# Fitting a nanobody to a DUF4258 domain-containing protein

The nanobody covers a beta sheet on its target, a DUF4258 domain-containing protein, along with part of a neighboring helix and the N-terminal tail. This surface mixes hydrophobic, polar and charged side chains.

Target: MHFTGVKVFSATKAKEREELGDHVTRWLRSNADLEVVDRVVRQSSDNEFHCLTIVLFYRERGAA

Starting nanobody: ELQLVESGGGLVQAGGSLTVSCAASGRTSNLAYMGWSRQAPGKERELVAGILINDIIFYADSVKGRFTISRDNAKNTLYLQMNSLKPEDTAMYYCAANYAGIGVDVSVNAIKYWGQGTQVTVSG

Predicted structure:
Amino acid sequence: MHFTGVKVFSATKAKEREELGDHVTRWLRSNADLEVVDRVVRQSSDNEFHCLTIVLFYRERGAA
Amino acid sequence: ELQLVESGGGLVQAGGSLTVSCAASGRTSNLAYMGWSRQAPGKERELVAGILINDIIFYADSVKGRFTISRDNAKNTLYLQMNSLKPEDTAMYYCAANYAGIGVDVSVNAIKYWGQGTQVTVSG
């Protein structure tokens, strides 16, 4: 799938993880001229840390 | 300060292979993105490949299956192995990086750290 940009949201603290969806939603609403063509969600953890990562692959709407 | 220095470019025949390298120095931890972009003559710079947080790897459709990105963390060095090269792969190849943060954009216009570039020329 063709894309021109990538947006990466990541969080390791519990409060940041709880708020991550809001950040994604606000970004989508503020960037209605972009089309998301793919997404990846990855969670990793170890004995000390938990990391949630959301990656959005996007292109400009109407761009060739 | 993060500094990126590319090397390994050169002239290669169509169908051939070449590996370019990017040596990173300075603060090399906490990167949201480290990867490669390229700019062909008369064209805009475009994303080629990248390694993101949690070892998520992406490739542009035009190079998928032919190029392989990798990183040696002990040497702070990023590699791009380019196989089955075509004349249209001719470009200046740039190493690129952004630090992690809240909502990091990885597009040519949003990338903060760039190397000087290394030229790859594919003849034939």

Structures and outcomes are computed, not measured, with binding changes reflecting how a model scores each interface. Residues are numbered sequentially along each chain, not by an antibody scheme, and all mutations are in the binder.

## Candidate 1

Problem: In CDR2, Asn54 hydrogen-bonds to target Ser44 and Thr53 and rests against target Arg42, which also bonds to its backbone. What follows from changing asparagine 54 to glutamine?

Solution: The candidate is predicted to bind more tightly and becomes the running best. Gln54 keeps the Ser44 and Thr53 bonds and trades Arg42 for target Cys51. Its extra methylene may let the amide reach the same partners more comfortably.

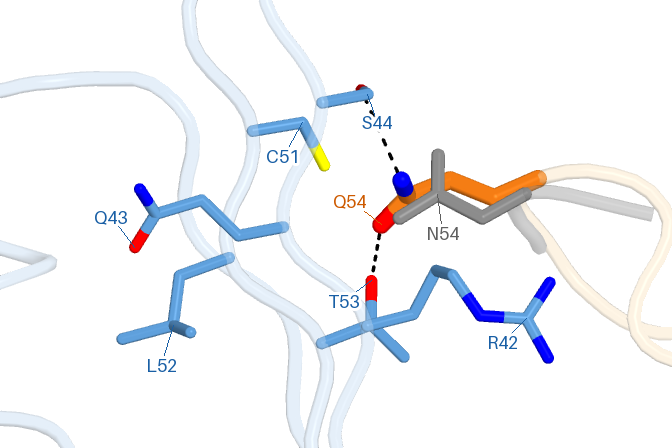
Asparagine 54 (gray) to glutamine (orange), with target residues in blue, including Arg42, Ser44, Cys51 and Thr53. Only one of the repeated predictions is pictured each time, with dashes for its possible hydrogen bonds; the description keeps to bonds found in a majority of the models.

## Candidate 2

Problem: Gly103 in CDR3 only grazes target Lys7, Val8 and Phe9. How does glycine 103 to glutamate fare?

Solution: It is predicted to be beneficial and is carried forward. Glu103 forms a salt bridge with target Lys7, lies against Phe9 and His23, and hydrogen-bonds to that histidine. Binder Ile53 also gains contact with target Val8 and Thr53, and binder Ile102 with target Glu16. The carboxylate probably helps by engaging strand and helix at once.

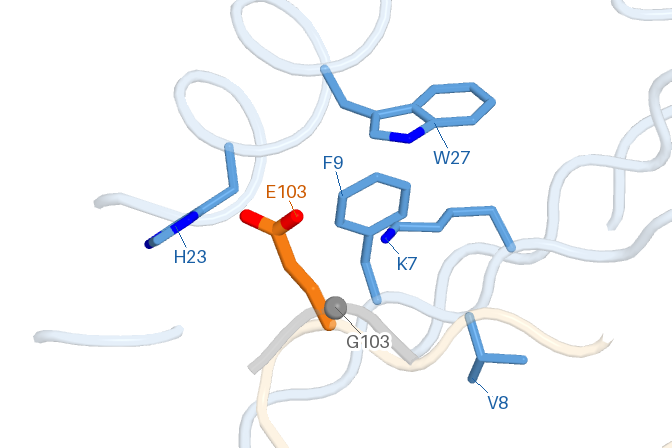
Glycine 103 to glutamate, with target Lys7, Phe9 and His23.

## Candidate 3

Problem: Ser107 in CDR3 brushes target Thr4, Gly5 and Tyr58. What does serine 107 to alanine do?

Solution: It is predicted to be neutral, so the running best stands. Ala107 remains equally peripheral, suggesting that the hydroxyl contributes little. Elsewhere, binder Ile53 loses target Val8 and binder Gln54 loses its bond to target Ser44, at no evident cost.

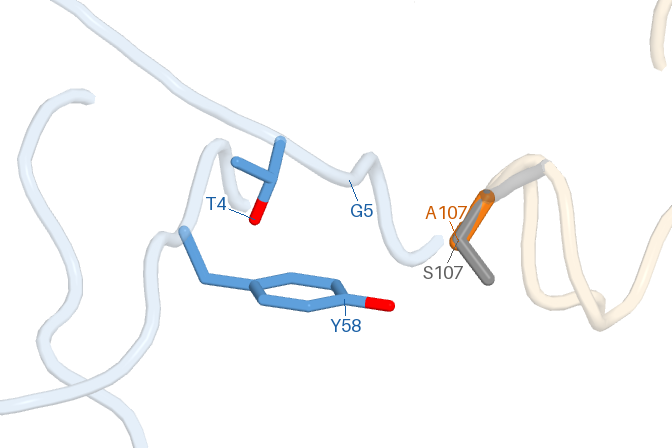
Serine 107 to alanine, with target Thr4, Gly5 and Tyr58.

## Candidate 4

Problem: Ala32 in CDR1 has no consistent target contact, Ile53 in CDR2 meets target Val8 and Thr53, and Ser107 skims target Thr4, Gly5 and Tyr58. What comes of combining alanine 32 to glycine, isoleucine 53 to valine and serine 107 to tyrosine?

Solution: The combination is superior by the score, and all three mutations enter the running best. Gly32 stays off the target, Val53 keeps only Thr53, and Tyr107 remains marginal. Binder Glu103 now leans on target Lys7 rather than His23, while binder Asp105 leaves target Tyr58 and forms a salt bridge with Lys7. That charge pairing may help, but no single mutation can be credited.

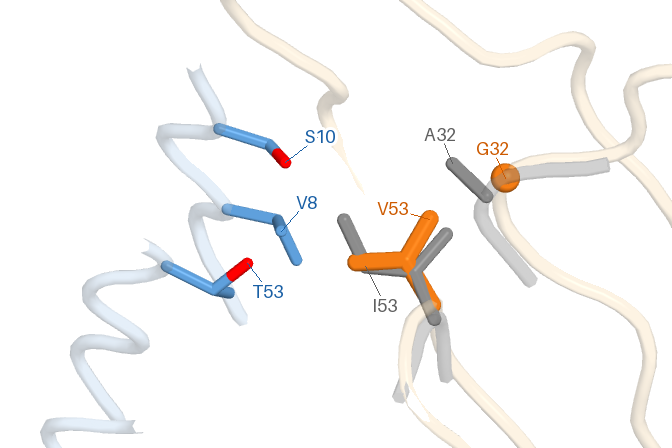
Isoleucine 53 to valine and alanine 32 to glycine, with target Val8, Ser10 and Thr53.

## Candidate 5

Problem: Val104 in CDR3 pairs backbone to backbone with target Val8. What is the effect of valine 104 to alanine?

Solution: This variant is predicted to bind much more weakly and is dropped. The backbone bond survives, and binder Ile56 even gains target Val55, so the contacts do not explain the loss. Beta-branched valine may hold the extended shape needed for strand pairing better than alanine.

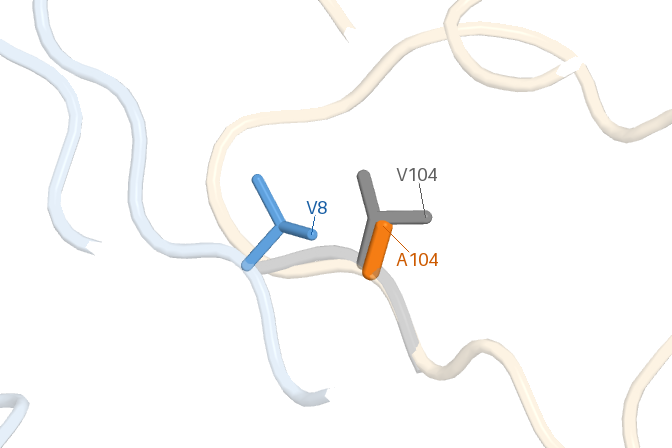
Valine 104 to alanine, with target Val8.

## Candidate 6

Problem: Ile56 in CDR2 sits against target Arg42 and Thr53. How does isoleucine 56 to tyrosine compare?

Solution: It is far inferior by the score, and isoleucine stays. Tyr56 keeps Arg42 and reaches target Val40 and Phe57 but loses Thr53. Binder Gln54 and Tyr107 also gain contacts. Despite these additions, the rigid ring may fit the sheet less well than a compact aliphatic group.

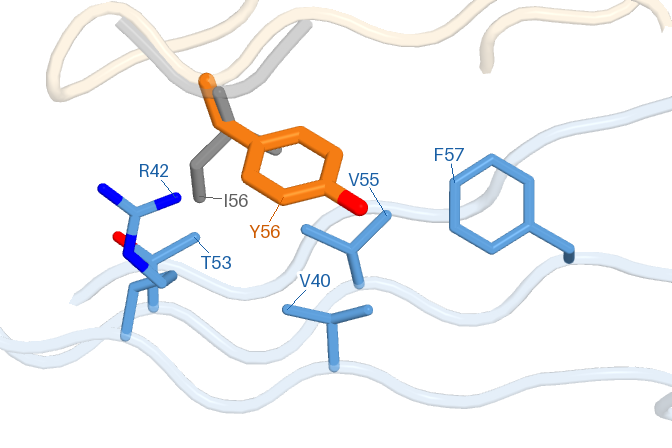
Isoleucine 56 to tyrosine, with target Val40, Arg42, Thr53 and Phe57.

## Candidate 7

Problem: Ile56 touches target Arg42 and Thr53; Phe58 in CDR2 nestles among target Phe3, Val6 and Phe57; Glu103 engages target Lys7, Phe9 and His23. What happens with isoleucine 56 to tyrosine, phenylalanine 58 to arginine and glutamate 103 to tyrosine?

Solution: The set is predicted to be strongly deleterious and is discarded. The nanobody cannot be placed reliably, so new contacts are unknown. Putting a charge in a hydrophobic patch and removing a salt bridge could compound the penalty seen with Tyr56 alone.

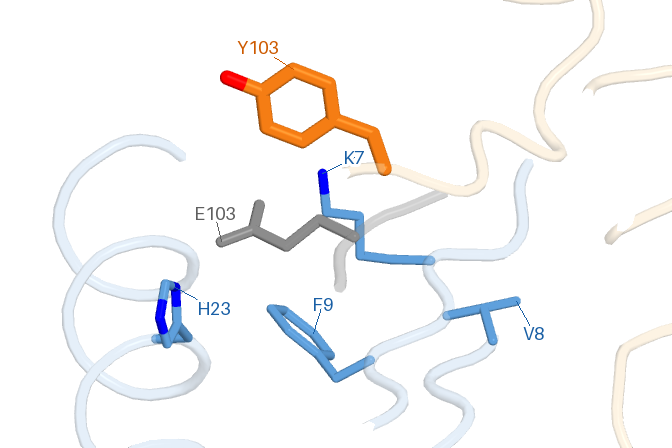
Glutamate 103 to tyrosine, laid onto the earlier design's pose, with target Lys7, Phe9 and His23.

## Candidate 8

Problem: Glu103 pairs with target Lys7, bonds to His23 and lies against Phe9. What results from glutamate 103 to alanine?

Solution: Much weaker binding is predicted, so glutamate remains. Ala103 retains only the Phe9 contact, which suggests that nonpolar contact alone cannot replace the carboxylate's interactions.

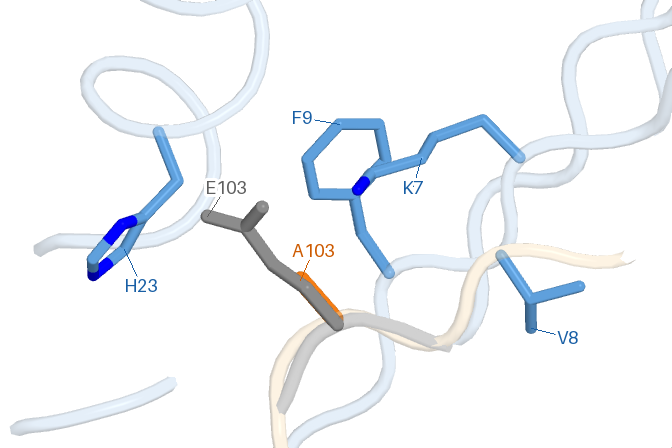
Glutamate 103 to alanine, with target Lys7, Phe9 and His23.

## Candidate 9

Problem: Binder Val53 rests on target Thr53. How does valine 53 to leucine fare?

Solution: It is inferior by the score and is not kept. Although larger, Leu53 makes only glancing contact with target Ser10 and Thr53. Valine and isoleucine both sit against that threonine, so branching near the backbone may suit this spot.

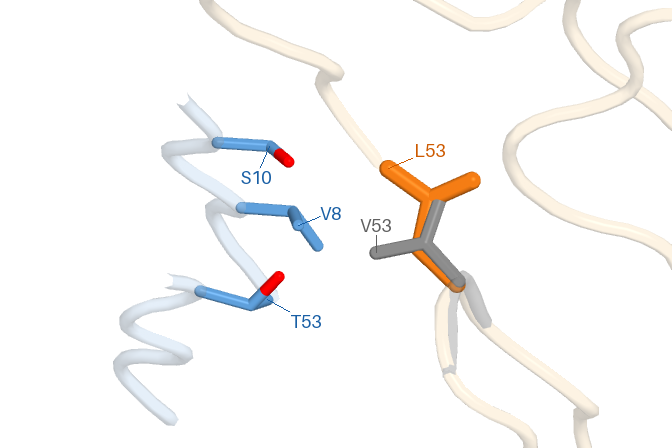
Valine 53 to leucine, with target Val8, Ser10 and Thr53.

## Candidate 10

Problem: Tyr59 in CDR2 lightly brushes target Phe3. What does tyrosine 59 to methionine do?

Solution: Predicted binding is essentially unchanged, and the running best keeps tyrosine. Met59 has the same faint contact, so this side chain probably contributes little to the interface.

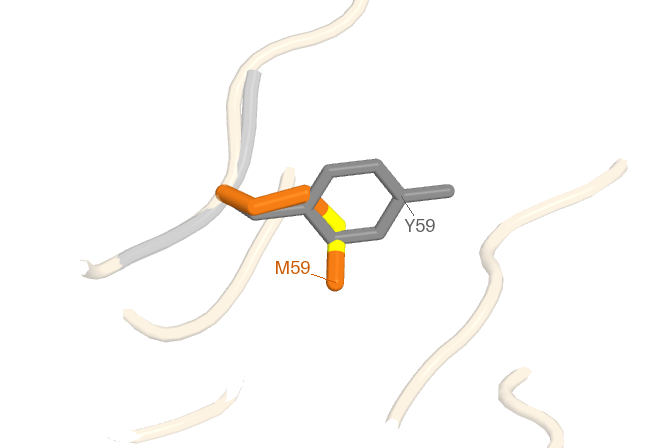
Tyrosine 59 to methionine, with no target residue near enough to draw.

## Candidate 11

Problem: Glu103 links target Lys7 and Phe9 on the strand with His23 on the helix. What follows from returning glutamate 103 to glycine?

Solution: The reversion is predicted to be strongly deleterious and is rejected. Gly103 scarcely reaches target Lys7 and Val8, and binder Ile102 loses target Glu16. As with alanine, the missing salt bridge and hydrogen bond are the likely cause.

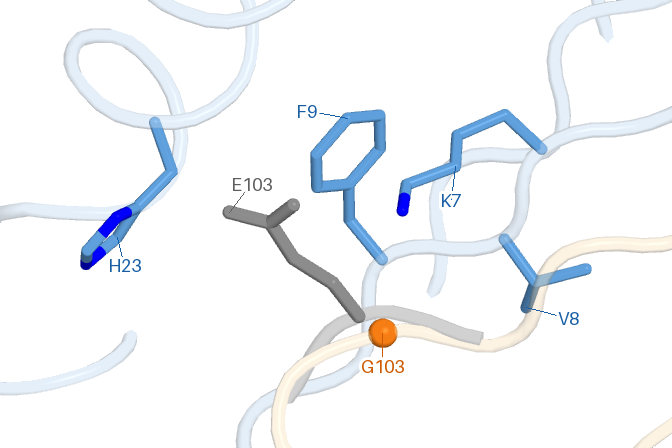
Glutamate 103 to glycine, with target Lys7, Val8, Phe9 and His23.

## Candidate 12

Problem: Tyr107 lies at the fringe of target Thr4, Gly5 and Tyr58. How does tyrosine 107 to threonine compare?

Solution: The candidate is predicted to bind more weakly, so tyrosine stays. Yet Thr107 settles against target Gly5 and hydrogen-bonds to Tyr58. The contacts do not account for this result: an added bond need not improve a design.

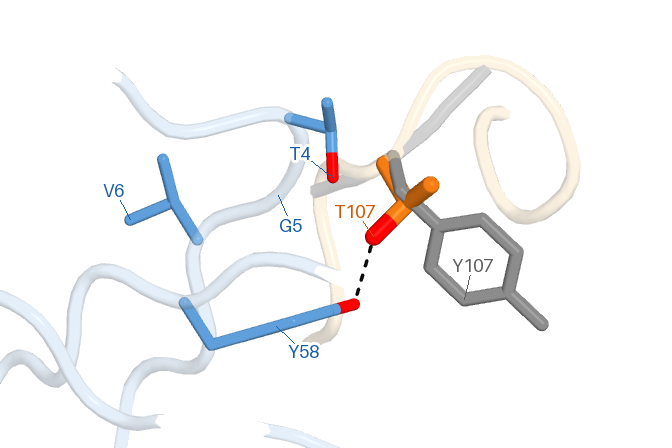
Tyrosine 107 to threonine, with target Thr4, Gly5 and Tyr58.

## Candidate 13

Problem: Val106 in CDR3 touches target Val6 and pairs with its backbone. What is the effect of valine 106 to leucine?

Solution: It is predicted to be deleterious and is set aside. Leu106 keeps both interactions, but others shift. Binder Leu47 gains target Phe3 and Gly5, and binder Asp105 swaps its salt bridge with target Lys7 for a bond to Tyr58. Binder Asp61 loses its bond to target His2, and binder Ile102 loses target His23. The larger side chain may nudge the nanobody out of position.

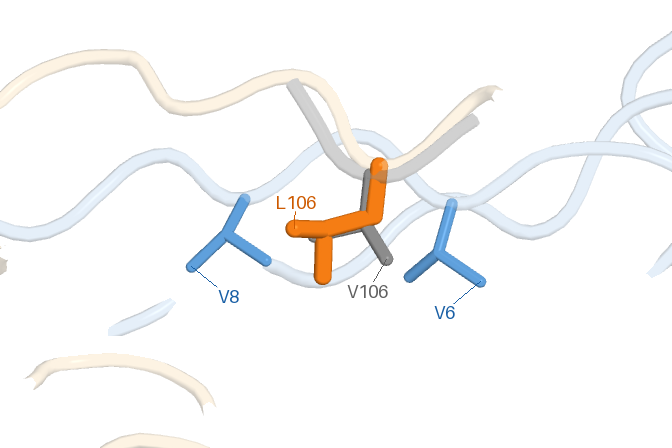
Valine 106 to leucine, with target Val6 and Val8.

## Candidate 14

Problem: Leu52 in CDR2 covers target Val8 and Val55; Gln54 meets target Arg42, Ser44, Cys51 and Thr53; Val104 pairs with target Val8. What comes of leucine 52 to valine, glutamine 54 to valine and valine 104 to tyrosine?

Solution: The trio is far inferior by the score and is dropped. No dependable binding arrangement emerges. A shorter reach at 52, loss of the amide at 54 or extra bulk at 104 could each contribute.

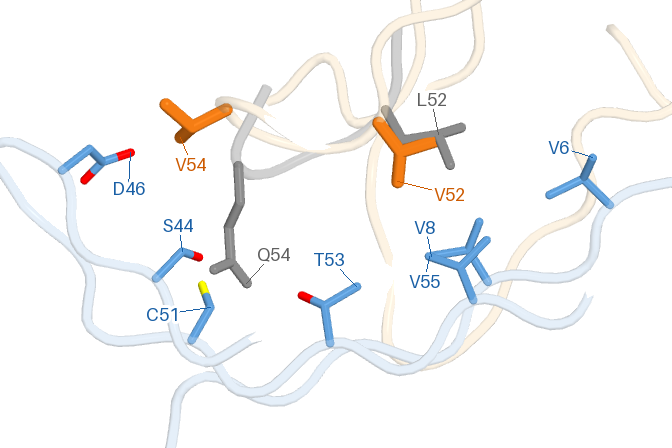
Glutamine 54 to valine and leucine 52 to valine, with target Val8, Ser44, Thr53 and Val55.

## Candidate 15

Problem: Leu52 contacts target Val8 and Val55, Tyr59 grazes target Phe3, and Asp105 in CDR3 forms a salt bridge with target Lys7. What happens with leucine 52 to isoleucine, tyrosine 59 to methionine and aspartate 105 to arginine?

Solution: Predicted binding is much weaker, and the running best stands. The modelled complex is too uncertain to show contacts. Met59 is neutral alone, so suspicion falls on repulsion between binder Arg105 and target Lys7, the altered branching at 52, or both.

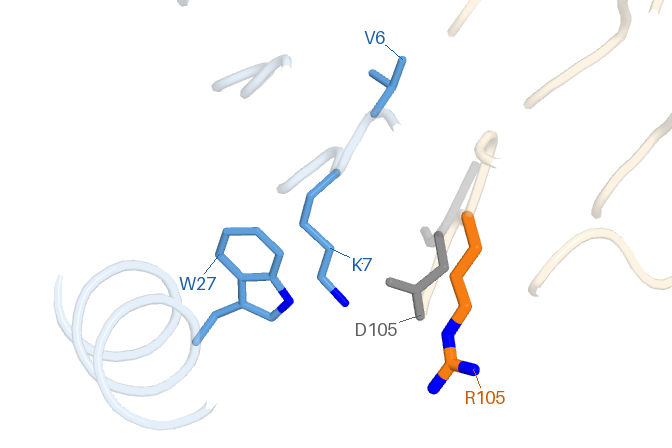
Aspartate 105 to arginine, laid onto the earlier design's pose, with target Val6, Lys7 and Trp27.

## Candidate 16

Problem: Binder Phe58 sits among target Phe3, Val6 and Phe57. How does phenylalanine 58 to leucine fare?

Solution: It is predicted to be strongly deleterious, and phenylalanine is retained. Leu58 holds Val6 and Phe57 but loses Phe3. Hydrophobicity alone seems insufficient, as spanning this patch probably takes the broad aromatic ring.

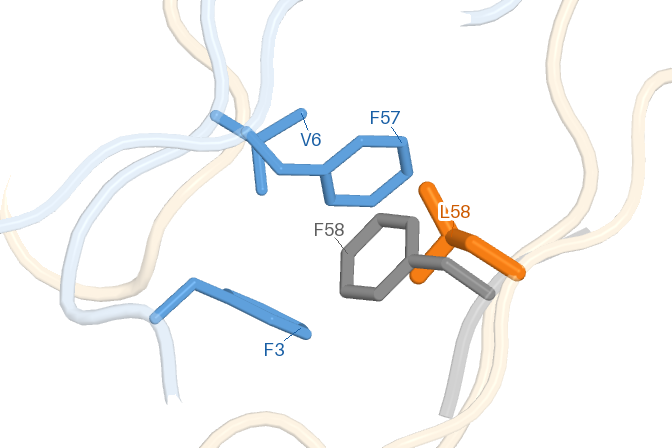
Phenylalanine 58 to leucine, with target Phe3, Val6 and Phe57.

## Candidate 17

Problem: Gln54 bonds to target Ser44 and Thr53, Glu103 engages target Lys7, Phe9 and His23, and Asn109 in CDR3 has no lasting target contact. What results from glutamine 54 to glycine, glutamate 103 to alanine and asparagine 109 to glycine?

Solution: This candidate is predicted to bind far more weakly and is discarded. Gly54 offers only a backbone bond to target Arg42, Ala103 touches only Phe9, and Gly109 stays clear. Binder Gly101 gains a backbone bond to target Ser10, while binder Val53 loses target Thr53. Ala103 is very costly alone and could explain the result, leaving the glycines' roles unresolved.

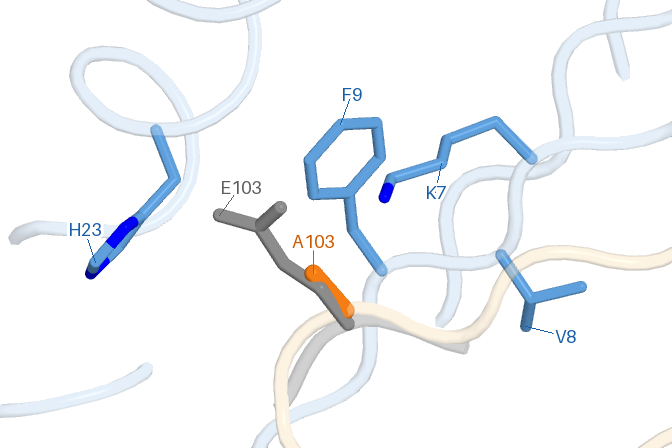
Glutamate 103 to alanine, with target Lys7, Val8, Phe9 and His23.

## Candidate 18

Problem: Asp105 lies against target Lys7 and pairs with its charge. What does aspartate 105 to tyrosine do?

Solution: By the score it is far inferior, so aspartate stays. Tyr105 still touches Lys7 and both contacts and hydrogen-bonds to target Trp27, while binder Glu103 leans on target His23 again. These gains apparently cannot replace the salt bridge.

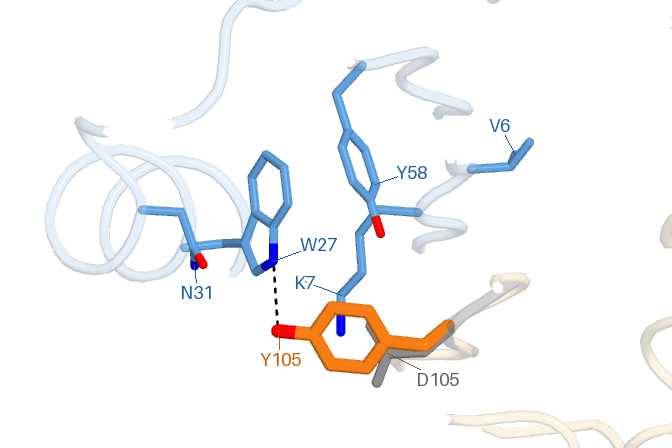
Aspartate 105 to tyrosine, with target Lys7, Trp27 and Tyr58.

## Candidate 19

Problem: Leu52 covers target Val8 and Val55, Gln54 bonds to target Ser44 and Thr53, and Ile56 meets target Arg42 and Thr53. What follows from leucine 52 to tyrosine, glutamine 54 to glycine and isoleucine 56 to leucine?

Solution: Together they are predicted to be strongly deleterious, and none is kept. The nanobody's position on the target is uncertain. Reshaping both aliphatic side chains while removing the amide may spoil CDR2's fit to the sheet, but the effects cannot be separated.

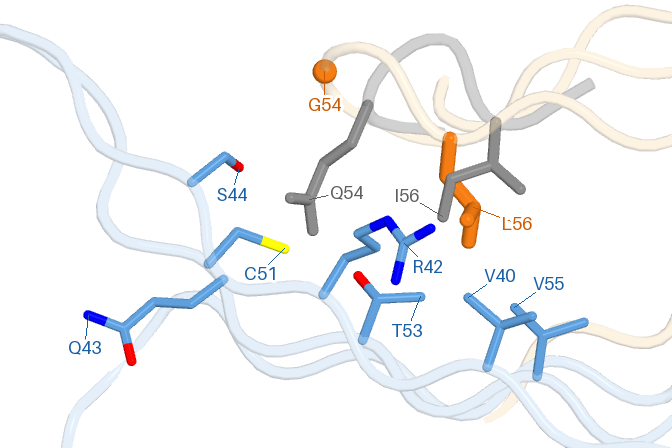
Isoleucine 56 to leucine and glutamine 54 to glycine, with target Arg42, Ser44 and Thr53.

## The overall best

Candidate 4 is the overall best, with a confidently modelled interface, and is predicted to bind far more tightly than the start. It carries alanine 32 to glycine, isoleucine 53 to valine, asparagine 54 to glutamine, glycine 103 to glutamate and serine 107 to tyrosine.

Final nanobody: ELQLVESGGGLVQAGGSLTVSCAASGRTSNLGYMGWSRQAPGKERELVAGILVQDIIFYADSVKGRFTISRDNAKNTLYLQMNSLKPEDTAMYYCAANYAGIEVDVYVNAIKYWGQGTQVTVSG

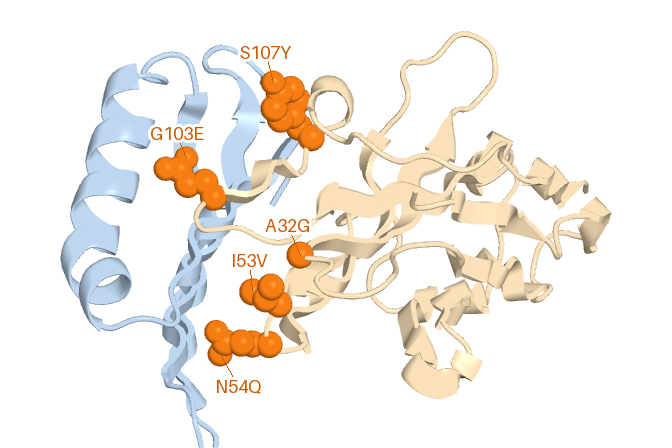
The final complex, with the target pale blue, the binder pale orange and side chains that differ from the start as orange spheres.

## What this target wants from a binder

The predictions favor a CDR3 that extends the target's sheet, with the backbones of binder Ile102, Val104 and Val106 pairing with target Ser10, Val8 and Val6. Valine is preferred over alanine at 104 and over leucine at 106. Between these residues, acidic side chains at 103 and 105 share target Lys7, with Glu103 also reaching target His23.

In CDR2, they favor an aromatic ring at 58 across target Phe3, Val6 and Phe57, glutamine at 54 for target Ser44 and Thr53, and beta-branched aliphatic residues at 53 and 56. Binder Leu52 covers target Val8 and Val55, and framework Asp61 holds the target's N-terminus, though neither is tested alone. Peripheral position 59 tolerates methionine, while 107 favors tyrosine over threonine for unclear reasons.

The predictions argue against removing either CDR3 acid, shrinking Phe58 or Val104, or enlarging Ile56 or Val106, even when the replacement brings new contacts.